Biochemist: The target is a carrier domain-containing protein from Paenibacillus, possibly just one domain: MTILERIRINLEENGIEISEDGSLVNVDSMSFISSIVCIEQEFEIEFPDGYLLIEEMSNIESLNYIVTQIISDQFCD

The starting nanobody, numbered sequentially, is: QVQLQESGGGVVGPGGSLRLACAFSGRTSDIKSIAWFRQTPGEERDFVAAIRMRDGTASYGDFVEGRFTITRDNAKNTVNLQMNFLKPEDTADYYCAALVIDSGGRRHNYWGQGTQVTVSS

Structure prediction before any mutation:
Amino acid sequence: MTILERIRINLEENGIEISEDGSLVNVDSMSFISSIVCIEQEFEIEFPDGYLLIEEMSNIESLNYIVTQIISDQFCD
Amino acid sequence: QVQLQESGGGVVGPGGSLRLACAFSGRTSDIKSIAWFRQTPGEERDFVAAIRMRDGTASYGDFVEGRFTITRDNAKNTVNLQMNFLKPEDTADYYCAALVIDSGGRRHNYWGQGTQVTVSS
């Protein structure tokens, strides 16, 4: 299962809808924060404080890119 | 100290298969994850796949498109990358890397020397 597919499942399980262009729909602060916590647990990562802004992470493609970079960065000094 | 050694690279035709192995040794009890990266000359390394050692959970880069499988072989102390339906674009040096968290919580990274995969068109 790809990182994107796992992210999609987490978002949908937290009640977030994803439009055809990848935009997150019907997002409130509680559903977003719950989704972020679940993604952090799923991938065993920590989002840097600067990535917790709803607007910057309002698209599944952007979120996938960020998660992939965090995972990759774990292996780099 | 953790040491990593890749093997299994080679030359195949398009649509072919290869199985890479990453043998790990040393203080292996602290390894949290092992990952594969690839690099073509003049480009940055691309994330291919990672496996979490605790429970075997796998993560894949988007370009993998279901063609590669990362697995752990506990008996051999290896992490393997099964690569199917290979394309010329998969031609690269493939590296394994280990993420180690020591008993004090400090992060350490170890890298193998790489193994070349060439997919001839």
């Amino acid at each position: 299962m790809t990182i994107l597919e796992r992210i999609r499942i987490n978002l949908e399980e937290n009640g977030i809808e994803i439009s055809e262009d990848g935009s997150l729909v019907n997002v409130d602060s509680m559903s977003f924060i719950s989704s972020i916590v679940c993604i952090e647990q799923e991938f065993e990562i920590e989002f840097p404080d600067g990535y917790l802004l709803i607007e910057e992470m309002s698209n599944i493609e952007s979120l996938n890119y960020i998660v992939t970079q965090i995972i990759s960065d774990q292996f780099c000094d | 100290q953790v040491q990593l050694q890749e093997s299994g690279g080679g030359v195949v035709g398009p649509g072919g298969s290869l199985r890479l192995a990453c043998a790990f040794s040393g203080r292996t009890s602290d390894i949290k994850s092992i990952a594969w990266f690839r690099q073509t000359p003049g480009e940055e390394r691309d994330f291919v796949a990672a496996i979490r050692m605790r429970d075997g959970t796998a993560s894949y880069g988007d370009f993998v498109e279901g063609r590669f499988t990362i697995t752990r072989d506990n008996a051999k102390n290896t992490v393997n990358l099964q690569m199917n339906f290979l394309k010329p674009e998969d031609t690269a040096d493939y590296y394994c890397a280990a993420l180690v968290i020591d008993s004090g919580g400090r992060r350490h990274n170890y890298w193998g020397q790489g193994t070349q995969v060439t997919v001839s068109s």

Where does it sit?

Structural biologist: On the target's N-terminus, the patch around E44 and the C-terminal helix, with several binder side chains surrounding target F75. All structures and binding outcomes here are computed, not measured.

Biochemist: What does A58T in CDR2 do?

Structural biologist: Predicted affinity increases, so this becomes the parent. A58's backbone hydrogen-bonds to target R6, whereas T58 pairs backbone to backbone with target M1 and I3. Threonine favors extended conformations, which may help that pairing.

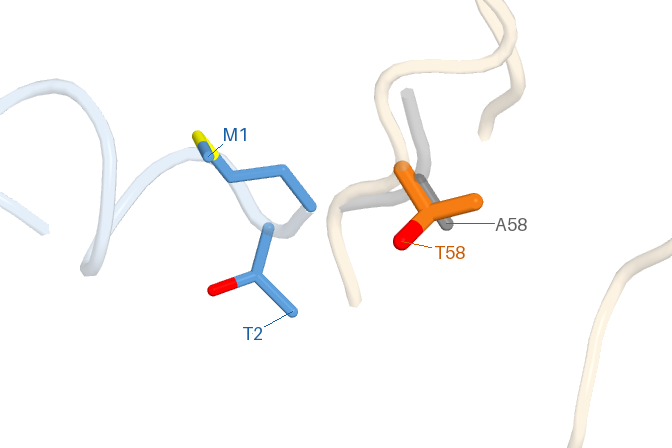
A58T near target M1 and T2, with the old side chain gray, the new orange and the target blue. In every panel, a dashed line is a polar contact in that particular model; the text follows the consensus of the predictions, so the two can differ.

Biochemist: And T57A with S59I, on either side?

Structural biologist: The variant ranks far lower, with no reliable placement. In the parent, T57 packs against and hydrogen-bonds to target R6, and S59 touches target I3. Lost packing or added bulk could be responsible.

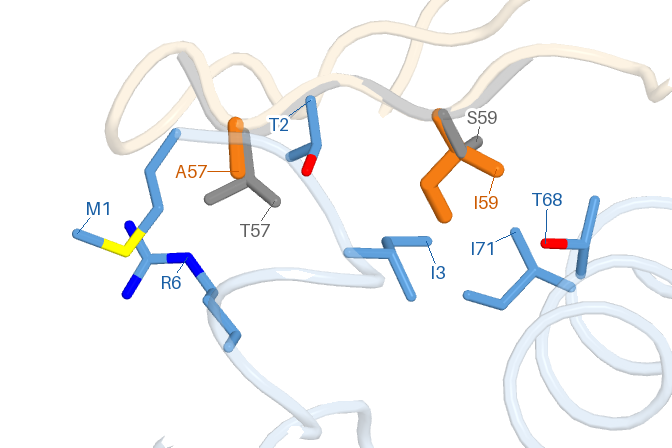
T57A and S59I overlaid on the parent's pose, near target I3, R6 and T68.

Biochemist: What about L99F in CDR3?

Structural biologist: Binding becomes much less likely, by the model, and no convincing complex forms. Leucine lies against target Q74 and F75, where a rigid ring may not fit.

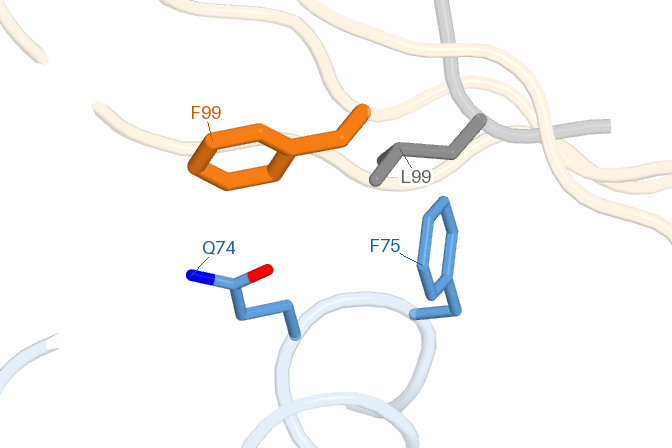
L99F beside target Q74 and F75.

Biochemist: How do K32D and S33W in CDR1 fare?

Structural biologist: They rank higher, and both are kept. S33 touches only target F75, while tryptophan spans I3, I71 and F75. Position 32 trades a salt bridge with target E44 for a like-charge encounter. I suspect the hydrophobic coverage outweighs that, but neither mutation is tested alone.

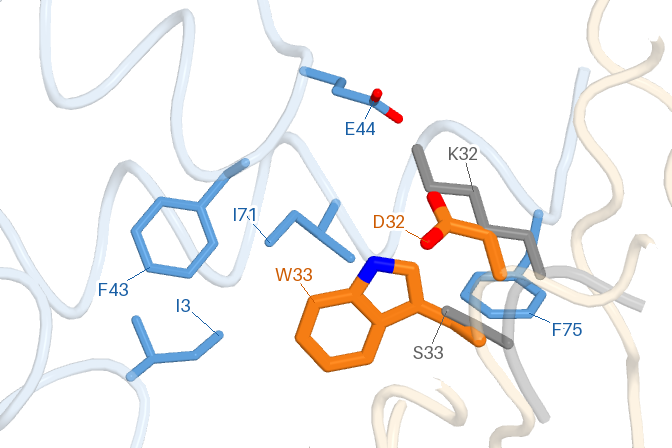
K32D and S33W with target I3, E44, I71 and F75.

Biochemist: What happens with T57N?

Structural biologist: Predicted affinity falls sharply. Threonine contacts target T2, I3 and R6; asparagine keeps only packing on R6, and binder D55 loses its salt bridge to that arginine. A branched, partly nonpolar side chain seems to fit better.

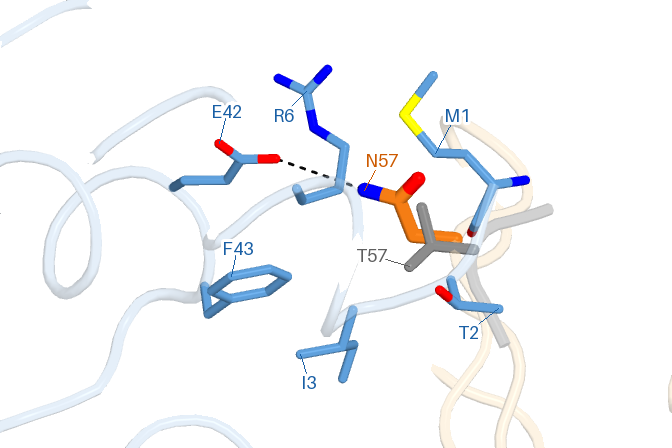
T57N near target T2, I3 and R6.

Biochemist: And R52K with S59A, both in CDR2?

Structural biologist: That ranks lower. R52 holds target E42 by a salt bridge and a backbone hydrogen bond, whereas lysine pairs with E44. Alanine still touches target I3 but loses serine's hydrogen bond to T68. Their effects can't be separated.

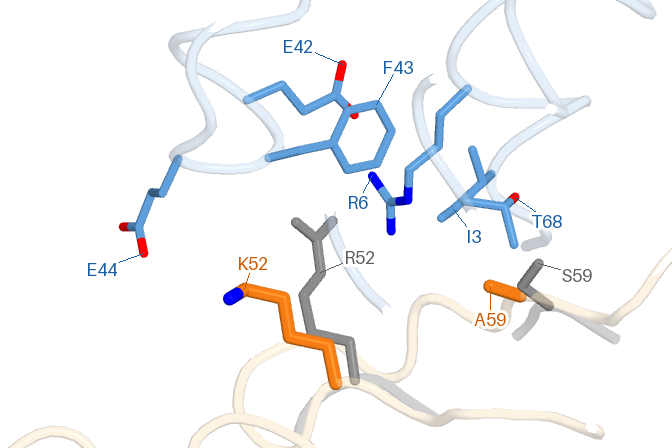
R52K and S59A with target I3, E42, E44 and T68.

Biochemist: What does R107Y do in CDR3?

Structural biologist: Predicted affinity decreases. Arginine hydrogen-bonds to target Q74 and the E44 backbone, and packs on Q74. Tyrosine only grazes them, so in this parent it apparently offers no substitute.

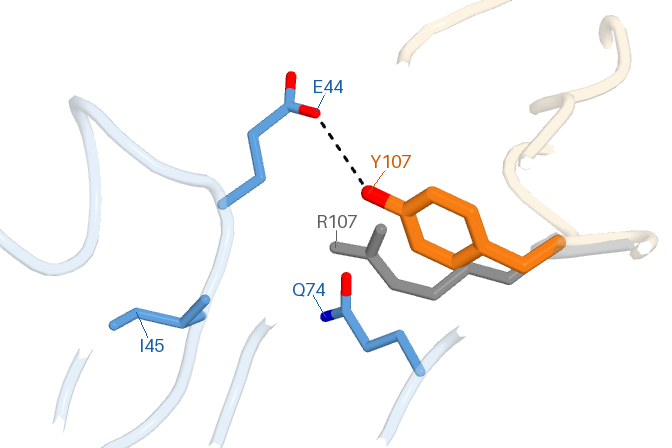
R107Y near target E44 and Q74.

Biochemist: How about W33Q with T57G?

Structural biologist: The model finds binding far less likely and settles on no dependable pose. The mutations remove the ring covering target I3, I71 and F75 and the side chain meeting T2, I3 and R6, plausibly stripping too much packing.

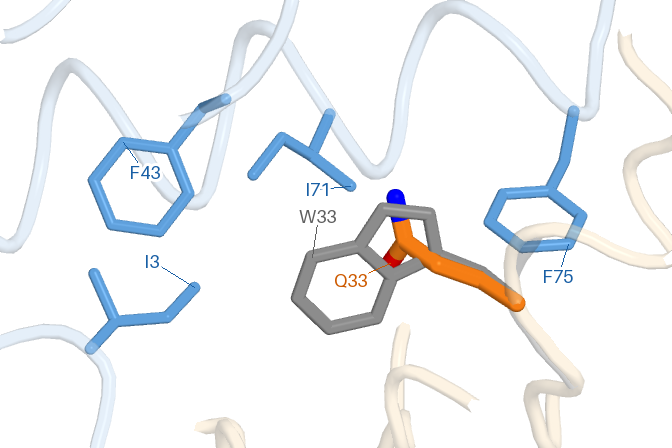
W33Q overlaid on the parent's pose, with target I3, I71 and F75.

Biochemist: And D55K in CDR2 with I101R in CDR3?

Structural biologist: They rank much lower. Arginine bridges to target E44, which isoleucine hardly reaches. But K55 finds no stable partner, and three links disappear: D55 and T57 to target R6, and R52's salt bridge to target E42. One new charge pair seems poor compensation.

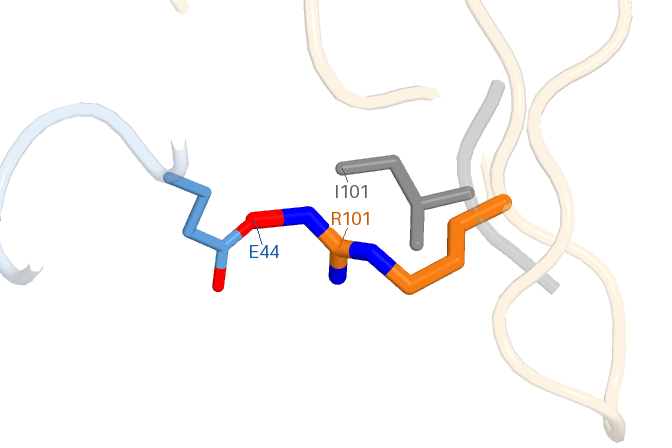
I101R beside target E44.

Biochemist: What about R107K?

Structural biologist: Predicted affinity is essentially unchanged, so the parent stays. Lysine, also long and positive, reproduces arginine's contacts with target Q74 and the E44 backbone.

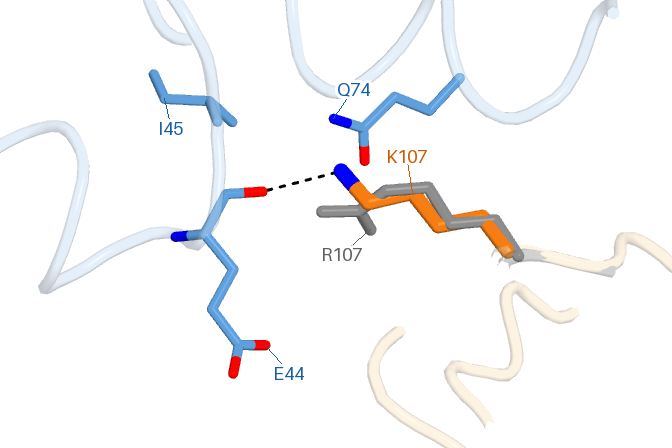
R107K near target E44 and Q74.

Biochemist: And N109G, further along CDR3?

Structural biologist: It ranks about level and isn't kept. Asparagine packs on target F75 and hydrogen-bonds to its backbone, while glycine scarcely touches it. Binder R107 exchanges packing on target Q74 for a salt bridge with E44, perhaps compensating.

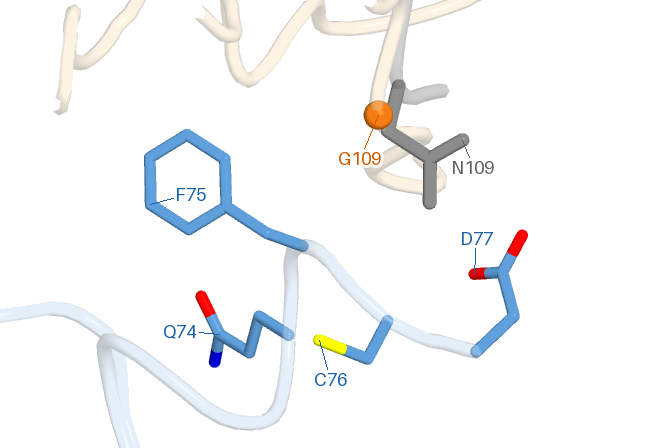
N109G beside target Q74 and F75.

Biochemist: How does T57I fare with A98M in CDR3?

Structural biologist: The ranking holds steady, and neither is adopted. Isoleucine preserves the packing on target T2, I3 and R6, though R6 loses its hydrogen bond from position 57 and its salt bridge with binder D55. Shape may matter more than the hydroxyl. Methionine, like alanine, only brushes target F75.

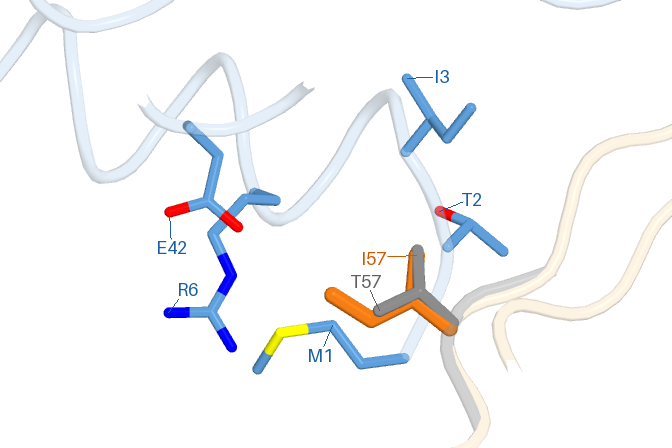
T57I near target T2, I3 and R6.

Biochemist: What about A35M in CDR1 with G56L in CDR2?

Structural biologist: Predicted affinity drops steeply, and the nanobody docks differently. A35 sits against target F75, but M35 meets target M30 and I33. L56 loses glycine's faint contact with target M1. Methionine could crowd F75, or leucine could strain the loop.

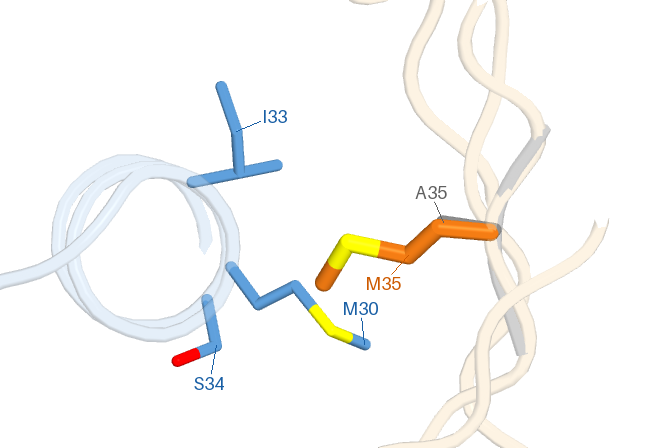
A35M with the parent overlaid on the new pose, near target M30 and I33.

Biochemist: And A98Y?

Structural biologist: Binding is about as likely as before, by the model, so the parent stands. Tyrosine hardly touches target F75 either, suggesting it points away. Binder N109 loses its hydrogen bond to the F75 backbone at no evident cost.

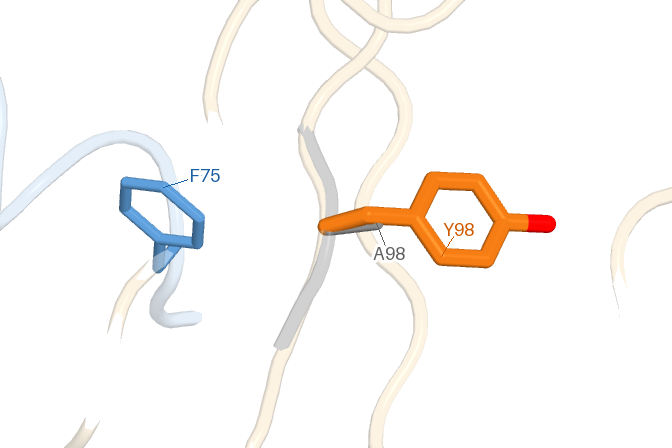
A98Y near target F75.

Biochemist: What does T57I do with S59G?

Structural biologist: Predicted affinity rises, making this the parent. Isoleucine packs on target I3 and R6, without threonine's T2 contact or hydrogen bond. Glycine gives up the hydrogen bond to target T68 and most contact with I3. Binder D55 loses its R6 salt bridge, while framework D62 gains packing on target Y65. These contacts don't readily explain the gain; glycine may let the strand settle, but it is never tested alone.

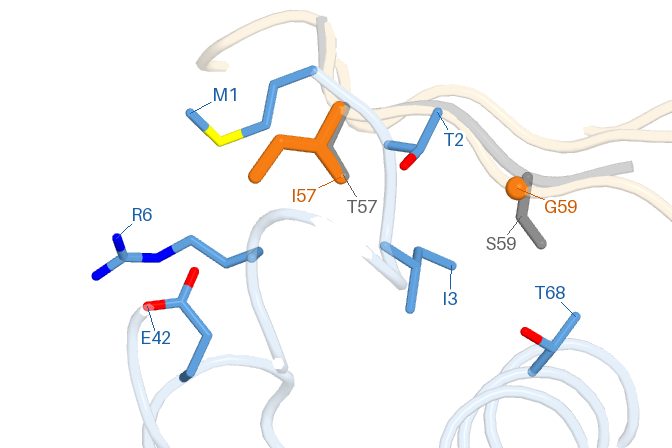
T57I and S59G with target I3, R6 and T68.

Biochemist: And R107Y in this parent?

Structural biologist: It ranks about the same and is set aside. Here arginine packs on target Q74 and bridges to D77, while tyrosine hydrogen-bonds to E44. That bond, absent earlier, may explain why the mutation is now tolerated.

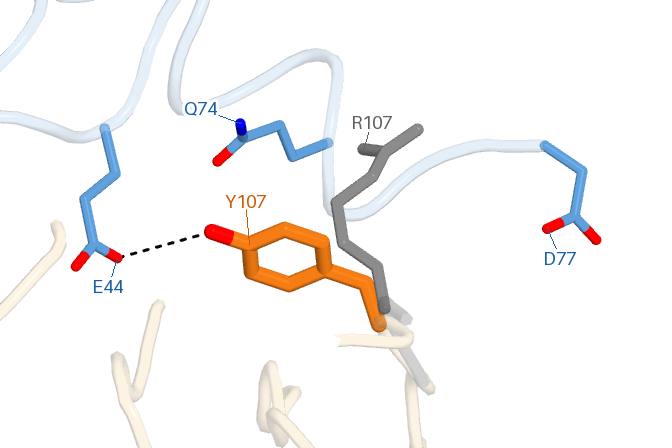
R107Y with target E44, Q74 and D77.

Biochemist: How about R52N with R54K in CDR2?

Structural biologist: The pair is less likely to bind, by the model. R52's salt bridge and backbone hydrogen bond to target E42 vanish, as does R54's marginal contact, and neither replacement finds a lasting partner. Binder W33 also loses target I3. Losing R52 seems the likelier cause, though it isn't isolated.

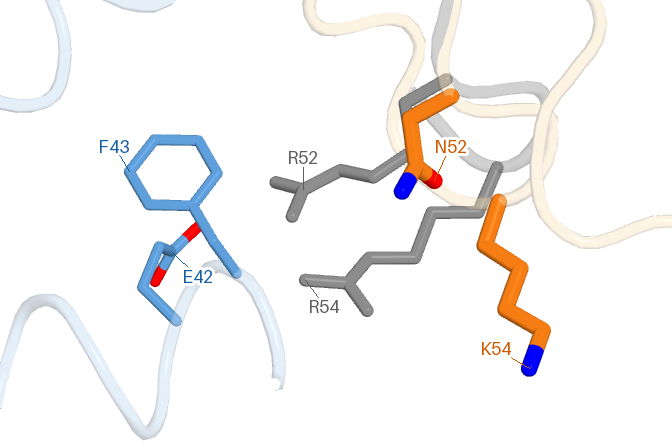
R52N and R54K near target E42 and F43.

Biochemist: And A97V in CDR3?

Structural biologist: Predicted affinity barely moves, so alanine stays. Both pack on target F75. Valine seems to fit, but binder W33 and F37 lose their contacts with target I3 and S72, respectively.

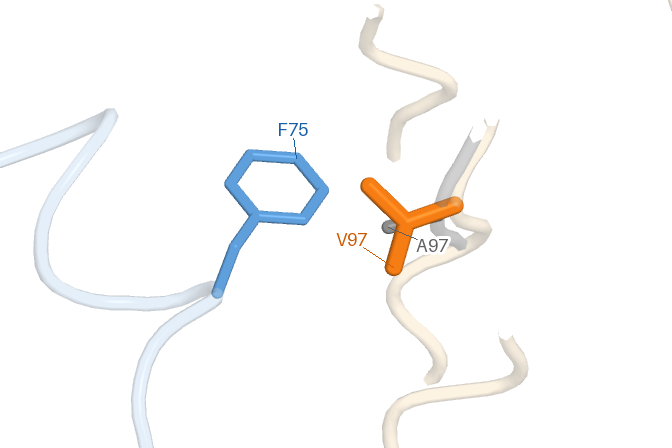
A97V beside target F75.

Biochemist: Which design comes out best?

Structural biologist: The one carrying K32D, S33W, T57I, A58T and S59G. It ranks far above the start, with a confidently predicted interface: QVQLQESGGGVVGPGGSLRLACAFSGRTSDIDWIAWFRQTPGEERDFVAAIRMRDGITGYGDFVEGRFTITRDNAKNTVNLQMNFLKPEDTADYYCAALVIDSGGRRHNYWGQGTQVTVSS

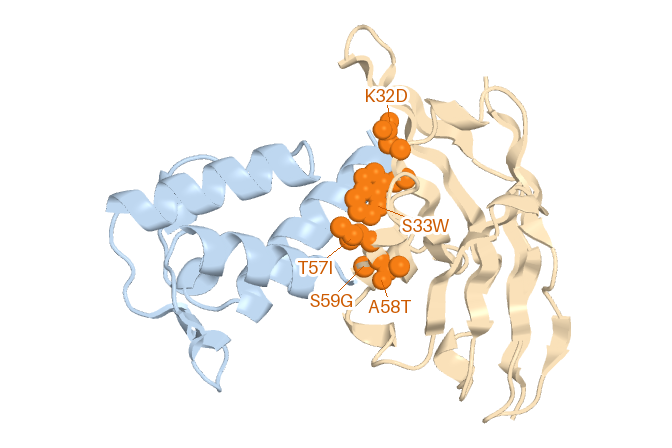
The final complex, target pale blue and binder pale orange, with side chains that differ from the start as orange spheres.

Biochemist: So what does this target want from a binder?

Structural biologist: The predictions favor a hydrophobic enclosure for target F75: binder W33, which also reaches target I3 and I71, together with F37, L99, W111 and small residues at 35 and 97. At the target's N-terminus, they favor T58 pairing through its backbone and a branched residue at 57 against I3 and R6, best as isoleucine alongside G59. Arginine at 52 suits target E42, and arginine or lysine works at 107, near target Q74. Positions 98 and 109 look tolerant.

They disfavor phenylalanine at 99 and asparagine at 57. From paired mutations, and so less certainly, they also argue against shrinking 33 or 57, enlarging 35 or 56, replacing R52, or adding positive charges at 55 and 101.